Nanobody design against a lipocalin-family surface

The binder covers a patch of strands and adjoining loops on a lipocalin/cytosolic fatty-acid binding domain-containing protein from Boreoeutheria. The strands expose tyrosine, leucine and valine side chains, with glutamates and polar amides around them. All structures here are computed, and each effect on binding is a model's judgement of the interface, with nothing measured.

Target sequence: MQGARRGTRSRDSRVTAQAAGRATGAALLGSSTSSHSETISGDWYSILLASDIKEKIEENGSMRVFVKDIEVLSNSSLIFTMHTKVNGKCTKISLICNKTEKDGEYDVVHDGYNLFRIIETAYEDYIIFHLNNVNQEQEFQLMELYGRKPDVSPKVKEKFVRYCQGMEIPKENILDLTQVDRCLQARQSEAAQVSSAE

Starting nanobody (VHH): QVQLVETGGGLVQAGGSLRLSCATSGFTSGFLFAGWYRQAPGKERELVASIARGDYIYYADSVKGRFTISRDNAKNTISLEMNSLKPDDTAVYYCNIRTRGRPISHNWGQGTQVTVSS

This is the structural model for those sequences.
Amino acid sequence: MQGARRGTRSRDSRVTAQAAGRATGAALLGSSTSSHSETISGDWYSILLASDIKEKIEENGSMRVFVKDIEVLSNSSLIFTMHTKVNGKCTKISLICNKTEKDGEYDVVHDGYNLFRIIETAYEDYIIFHLNNVNQEQEFQLMELYGRKPDVSPKVKEKFVRYCQGMEIPKENILDLTQVDRCLQARQSEAAQVSSAE
Amino acid sequence: QVQLVETGGGLVQAGGSLRLSCATSGFTSGFLFAGWYRQAPGKERELVASIARGDYIYYADSVKGRFTISRDNAKNTISLEMNSLKPDDTAVYYCNIRTRGRPISHNWGQGTQVTVSS
Repeated sequence: MQGARRGTRSRDSRVTAQAAGRATGAALLGSSTSSHSETISGDWYSILLASDIKEKIEENGSMRVFVKDIEVLSNSSLIFTMHTKVNGKCTKISLICNKTEKDGEYDVVHDGYNLFRIIETAYEDYIIFHLNNVNQEQEFQLMELYGRKPDVSPKVKEKFVRYCQGMEIPKENILDLTQVDRCLQARQSEAAQVSSAE
Repeated sequence: QVQLVETGGGLVQAGGSLRLSCATSGFTSGFLFAGWYRQAPGKERELVASIARGDYIYYADSVKGRFTISRDNAKNTISLEMNSLKPDDTAVYYCNIRTRGRPISHNWGQGTQVTVSS
């Protein structure tokens, strides 16, 4: 996988993020090649989804959601914009997630209380989340792999599987969302609508 | 390692009110979820009301509009104000607090009896 440097989002971001950010904090803001190099903001695609309670991520499951983008707010809260399928129709939902006192850890209410953290990210390529859900009668785990493009390399997928194994999530509970309707047409329609309104 | 003390139970006539309080002597910054559960004789324990970090509140249908859960950070307490009590509300009421951990820690109080006479 030769992450394309193309477009405005650099794919060799691992080096850019380390070097540019440390040299000058203000210079990082001026680098045109590092728009995603040190941030999780922007467009994402849901690639793999896993849970120790498979029903939560199957059709009509409450956690079967497809990310569209993440916005990092000035107070470090996150807004996830996502789609879910309700009666076969893609419906947009937005969740505001608050930062906890720990770096890379957030919480949100969705089918119960969720505490989640960034396990690993190459900002210009992928991000992996782990989430604990606490609700009325049970708790469950969720693992998510997002890509900046609609798919990621097999090596990244293998890494995600190893994280799931480490969390004791069965391999059969890992769903490949690239093989299902992830509401990509809905996000294309919304993007065209925003462009025409501007 | 959170210790919980429930207070405020007792005997009350139908239509009356009680206020339960759950105080912690070791309440930690890792608070995620607090719930009031109840268990009547011969029945399973059920969630009555809960409040999560970020002040997300839930009520069971059987108590909605009659019970109010609240959190007082200064006093490290979770309270359940119970109004318009019915004999069916008779149960032992338990406070549960869940805190961050691997796995998430569950902390239960000893329970306080609520008896609603007809």

Residues are numbered sequentially along each chain, with no antibody scheme applied. At the start, binder L32 and F33 in CDR1 cover target Y113, L115 and V134. In CDR2, A52 and R53 meet target Y113, Y56 meets V109, and Y58 meets Q136, which framework residues Y37 and L47 also contact. In CDR3, R98 and H106 engage target E139, R100 pairs with E101 and E105, and I104 rests on N132. Each step modifies the working design, the best so far, and is compared with it.

Step 1. With Y56I and P103R, predicted binding is weaker. Binder Y56 lies against target V109 in the working design, while P103 in CDR3 has no steady partner. Isoleucine may cover the valine less well than a broad ring, but the variant cannot be placed reliably and neither change is tested alone. Both are dropped.

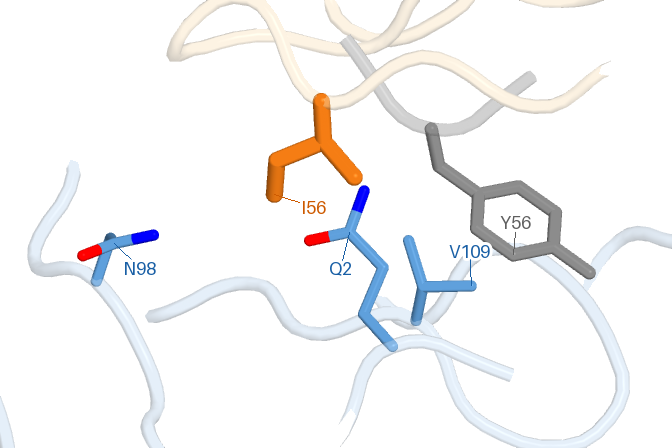
Binder Y56I with target Q2, N98 and V109; in close-ups the old side chain is gray, the new one orange and target residues blue. Each close-up shows one of several predicted models, with close polar atoms joined by dashes; only those that persist from model to model count as bonds in the text.

Step 2. A52I with P103R leaves predicted affinity about the same. The larger I52 keeps target Y113 and reaches N135, and R103 forms a salt bridge with target E168. Binder R100 gains target L115, while R98 loses V134. The added contacts bring no clear net benefit, and the working design stays as it is.

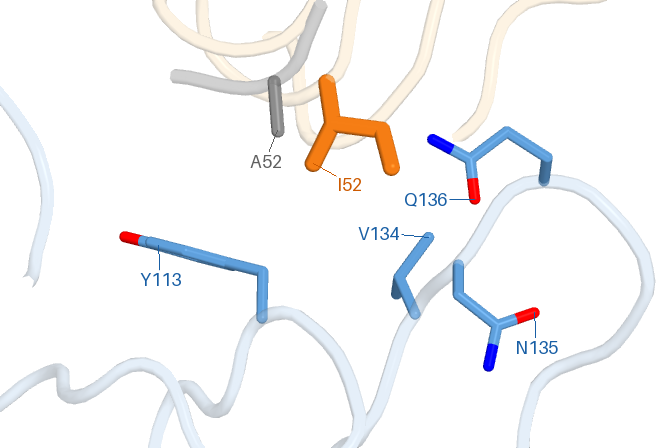
Binder A52I beside target Y113, V134, N135 and Q136.

Step 3. R53F and R102Y make the modelled interface deteriorate sharply. Phenylalanine cannot reproduce the salt bridge from binder R53 to target E101, and R102 in CDR3 only grazes target M167 beforehand. With no dependable pose for the variant, the cause remains open. Neither change is kept.

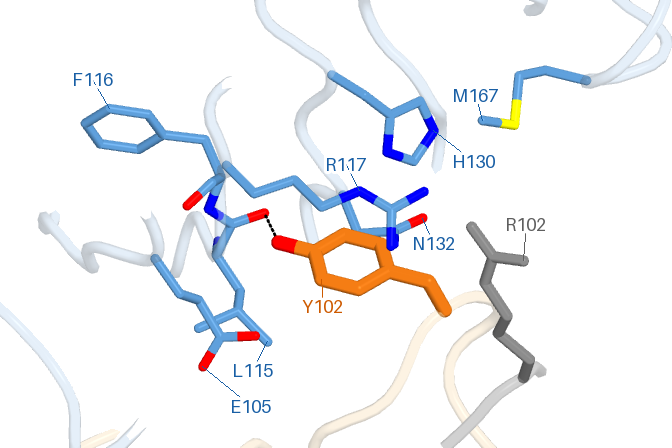
Binder R102Y with target E105, L115, F116, R117, H130, N132 and M167.

Step 4. After Y56I and Y58S, predicted affinity decreases. The pair removes the CDR2 rings that rest on target V109 and Q136. Loss of packing surface is a plausible reason, although the variant's placement is uncertain. Both tyrosines stay.

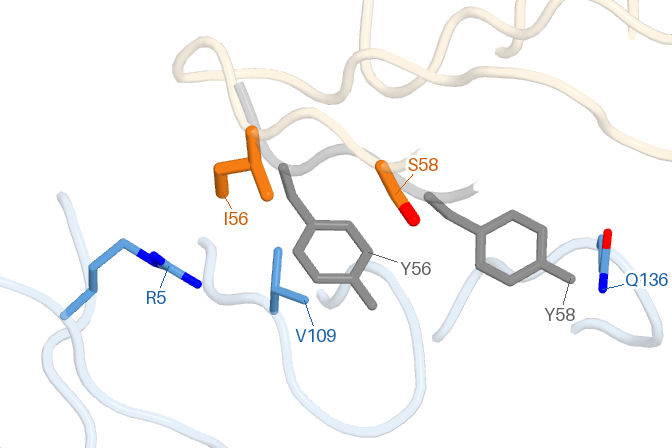
Binder Y56I and Y58S with target R5, V109 and Q136.

Step 5. Y56I combined with I104L gives much weaker predicted binding, with no trustworthy pose. The original side chains contact target V109 and N132, respectively. Leucine keeps the size of isoleucine but moves its branch, which might alter the fit of CDR3; its share of the loss is unknown. The pair is set aside.

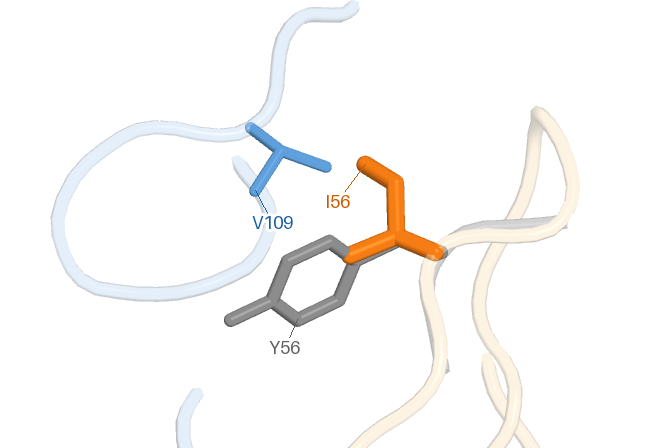
Binder Y56I near target V109, with the variant laid onto the earlier design's pose.

Step 6. With Y56H and H106R, predicted affinity is far lower. Histidine offers target V109 a smaller, more polar ring. Binder H106 lies against target E139 and hydrogen-bonds to it, and arginine, though suitably charged, may be too long for that geometry. The model gives no settled arrangement in which to check either idea, and both changes are discarded.

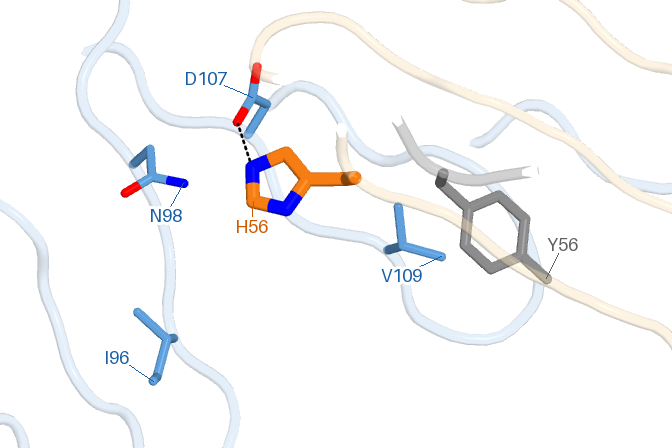
Binder Y56H with target I96, N98, D107 and V109.

Step 7. Y58F and R98E lower predicted affinity greatly. Binder R98 touches target V134, hydrogen-bonds to the backbone of N135 and Q136, and forms a salt bridge with E139. Glutamate would probably repel E139, whereas Y58F only removes a hydroxyl from the ring beside Q136. The pose is unresolved and the effects cannot be separated, so this is inference. Neither change carries forward.

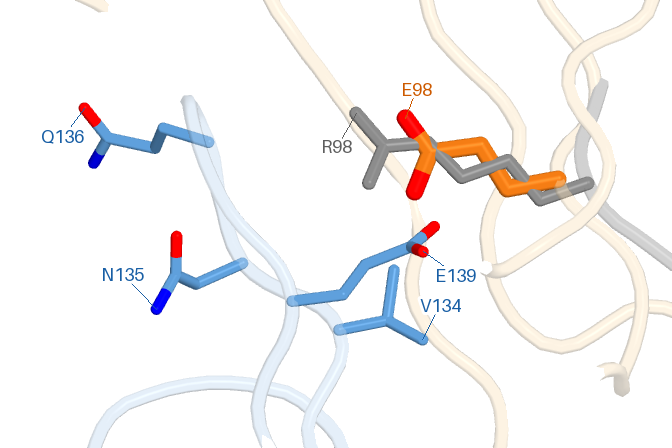
Binder R98E laid onto the earlier design's pose, with target V134, N135, Q136 and E139.

Step 8. With R53W and R102W, predicted binding is essentially unchanged. W53 gives up the salt bridge to target E101 and lies on V109 and Y113. W102 hydrogen-bonds to target E105 and covers L115, F116, R117 and H130. The binder shifts: its R100 gains target D107, Y113 and L115, but its L32 leaves L115 and its Y37 and L47 leave Q136. Gains and losses appear to cancel, and the working design is retained.

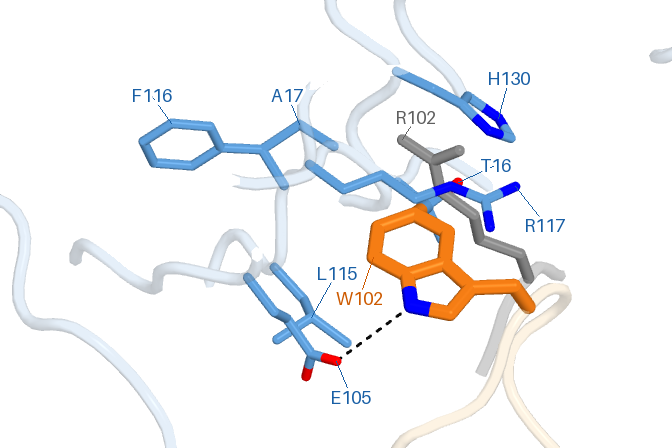
Binder R102W with target E105, L115, F116, R117 and H130, the old binder laid onto the new pose.

Step 9. L32V and R100Q make predicted binding far weaker. Valine shortens the side chain that reaches target Y113 and L115, and glutamine removes the charge that pairs with target E101 and E105. Either loss could matter, and the model cannot position the variant with confidence. Both changes are dropped.

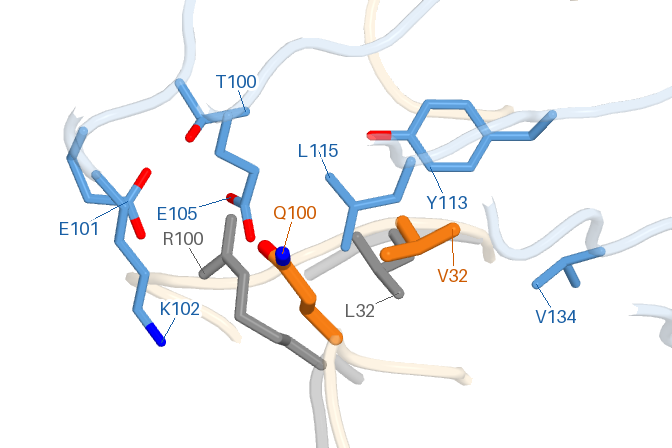
Binder R100Q and L32V laid onto the earlier design's pose, with target E101, K102, E105, Y113, L115 and V134.

Step 10. Under R53F and R98T, the modelled interface deteriorates severely. Neither replacement can keep its arginine's salt bridge, to target E101 and E139 respectively. Threonine is probably also too short to reach the target backbone at N135 and Q136, though no reliable pose shows this. The pair is not kept.

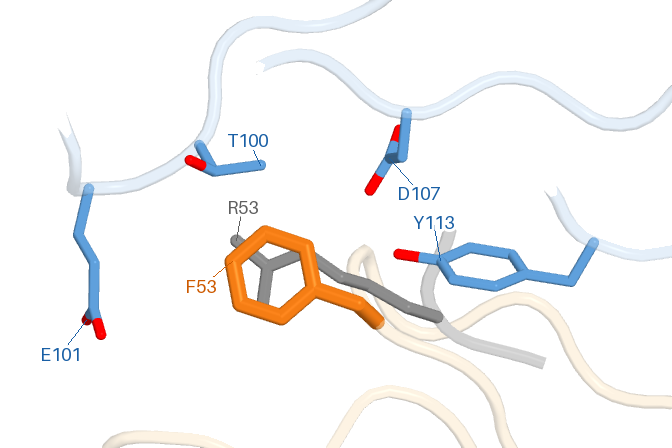
Binder R53F with target T100, E101, D107 and Y113.

Step 11. With G54R and R100K, predicted affinity increases. Where G54 in CDR2 has no steady partner, R54 meets target N98 and forms a salt bridge with D107. K100 keeps the bridges to target E101 and E105, adds contact with L115, and no longer sits close to the like-charged K102. Binder Y56 gains target G112 and R98 adds packing against E139, while Y37 and R98 lose their hydrogen bonds to the Q136 backbone. Better charge matching at either changed position may explain the gain. Both changes enter the working design.

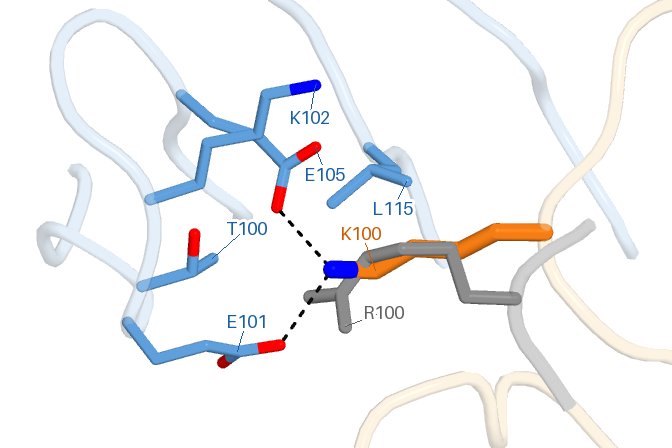
Binder R100K with target T100, E101, K102, E105 and L115.

Step 12. L32I with I104K weakens predicted binding. Position 32 trades light contact with target Y113 and L115 for a brush with E139, and K104 finds no steady partner where isoleucine meets target N132. The binder moves, separating its Y58 from target Q136 and its K100 from L115, and breaking the hydrogen bond from H106 to E139. The original nonpolar shapes may help to seat the loops, and both stay.

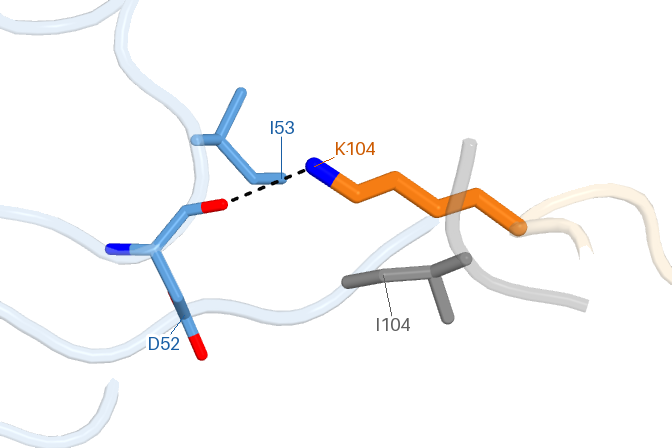
Binder I104K with target D52 and I53, the old binder laid onto the new pose.

Step 13. Y56P alone makes predicted affinity much lower. In the working design, Y56 lies across target V109 and G112 and hydrogen-bonds to Q136. Proline removes the aromatic ring and hydroxyl and also constrains the backbone, so lost contacts or a distorted CDR2 could be responsible. The variant has no dependable placement and is discarded.

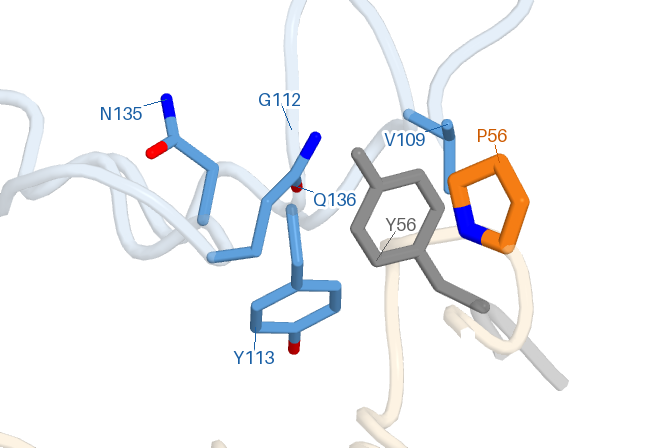
Binder Y56P laid onto the earlier design's pose, with target V109, G112, Y113, N135 and Q136.

Step 14. After R54P and Y56I, the modelled interface deteriorates greatly. The changes remove the arginine facing target N98 and D107 and the tyrosine facing V109, G112 and Q136. The new pose is uncertain, but the result agrees with every earlier variant lacking Y56. Neither change is adopted.

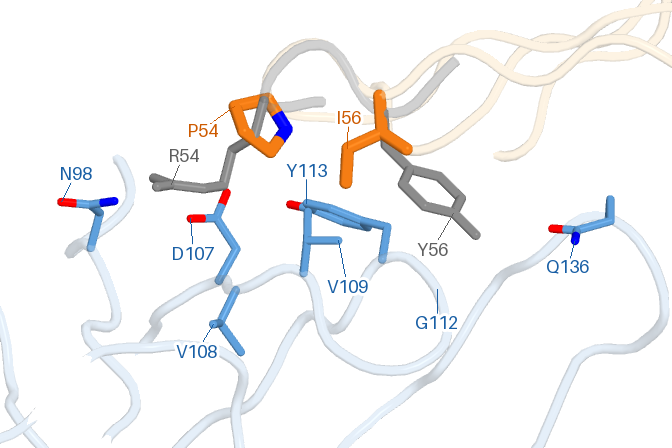
Binder Y56I and R54P laid onto the earlier design's pose, with target N98, D107, V109, G112, Y113 and Q136.

Step 15. R53Y and Y58H give far weaker predicted binding. Y53 replaces the salt bridge to target E101 with a hydrogen bond and touches D107 and Y113, while H58 keeps target Q136 and adds a hydrogen bond to it. Binder R102 gains target M167, but packing is lost between R54 and target N98, Y56 and G112, and R98 and E139. These modest exchanges do not explain so large a drop. The pair is left out.

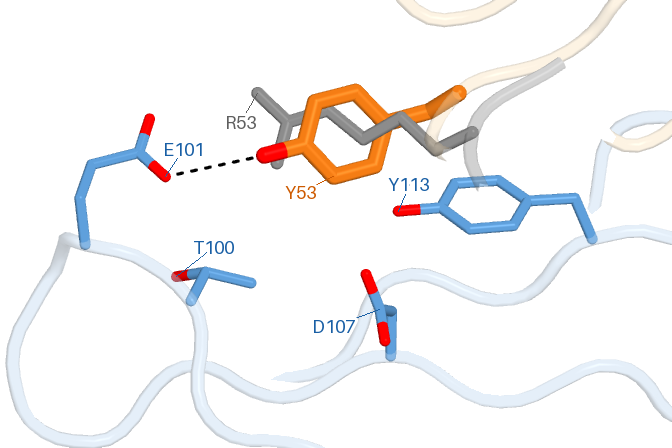
Binder R53Y among target T100, E101, D107 and Y113.

Step 16. With R53G alone, the modelled interface improves. Glycine gives up the salt bridge to target E101 and only skims D107 and Y113, and neighbouring R54 loses target N98 and D107. In exchange, binder L32 reaches target N132, F33 reaches N135 and Y56 reaches Y113. A smaller, more flexible residue may let CDR1 and CDR2 settle more closely, outweighing the lost charge pairs. R53G joins the working design.

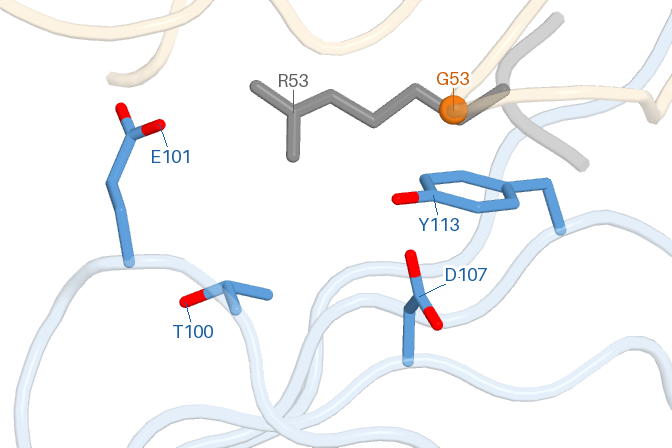
Binder R53G beside target T100, E101, D107 and Y113.

Step 17. L32Y and R102G make predicted binding stronger. Y32 keeps leucine's contacts with target L115, N132 and V134 and adds a hydrogen bond to N132, which suits a partly nonpolar, partly polar patch. G102 gives up arginine's hydrogen bond to the target G166 backbone and only brushes Q141 and M167. Nearby, binder P103 now rests on target M167 and E168, and I104 reaches F140, although F33 and R98 lose target N135. The new ring, a freer CDR3 or both may account for the gain. Both changes carry forward.

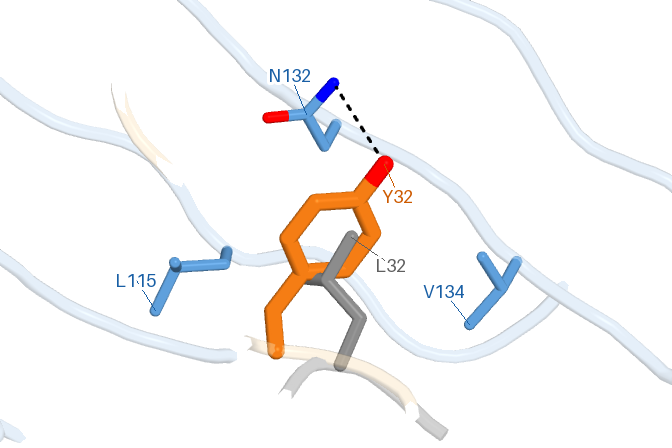
Binder L32Y with target L115, N132 and V134.

Step 18. With R98K and I104L, predicted affinity is lower. K98 keeps the salt bridge to target E139 and adds V134, and binder Y32 gains target Y113. However, L104 only grazes target E139, where isoleucine spans E139, F140 and Q141. Binder P103 also loses target M167, and H106 loses E139. The pattern suggests a loosened CDR3, though neither change is isolated. Both are dropped.

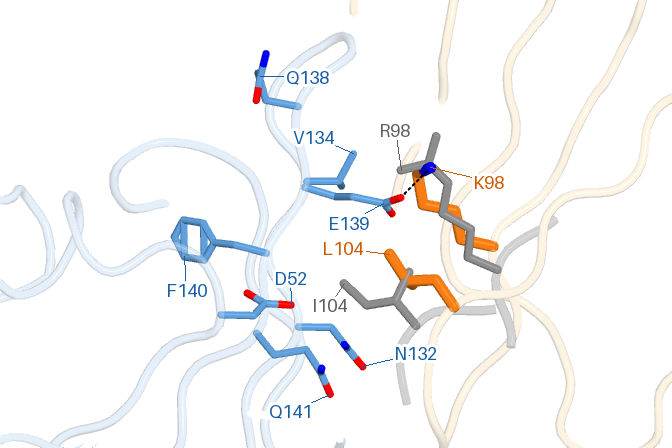
Binder R98K and I104L with target D52, N132, V134, Q138, E139, F140 and Q141.

The best design overall is the one from step 17, carrying L32Y, R53G, G54R, R100K and R102G. Its predicted binding is far stronger than that of the starting nanobody, and its interface is modelled with confidence.

Final sequence: QVQLVETGGGLVQAGGSLRLSCATSGFTSGFYFAGWYRQAPGKERELVASIAGRDYIYYADSVKGRFTISRDNAKNTISLEMNSLKPDDTAVYYCNIRTKGGPISHNWGQGTQVTVSS

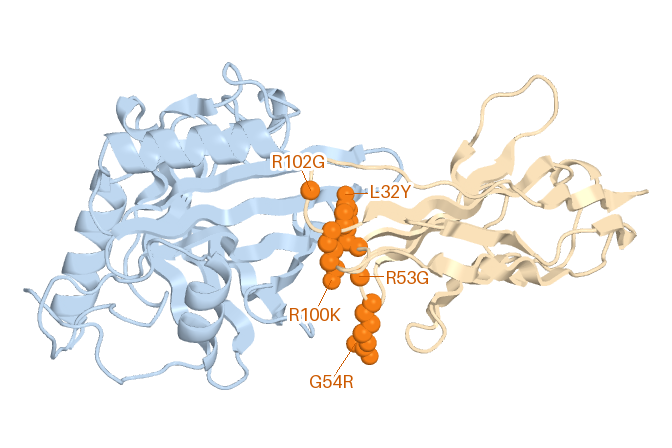
The whole final complex, with the target pale blue, the binder pale orange and the side chains that differ from the start as orange spheres.

On this target, the predictions favor aromatic cover for the exposed strands, with polar tips that can reach nearby amides. Binder Y32 and F33 serve the patch of target L115, N132 and V134. Binder Y56 spans target V109, G112 and Y113 and hydrogen-bonds to N135, while A52 meets Y113, and L47 and Y58 contact Q136. In CDR3, the predictions favor positive charges facing glutamates, R98 at target E139 and K100 at E105, with H106 as a hydrogen-bond partner for E139. Nonpolar P103 fits against target M167 and E168, and I104 along E139 to Q141.

Glycine is favored at binder position 53, and at 102 in company with Y32, apparently because it lets other residues pack. R54 arrives together with K100 and has no steady contact in the final design, so its own value is uncertain. The predictions argue against replacing Y56, most directly with proline. On the evidence of paired changes, they also discourage removing the positive charge at 98 or 100, placing phenylalanine or tyrosine at 53, and substituting Y58, I104 or H106. Bulkier side chains at 52, 53, 102 and 103 can add contacts without raising predicted affinity, so a change is best judged by how the whole binder sits afterward.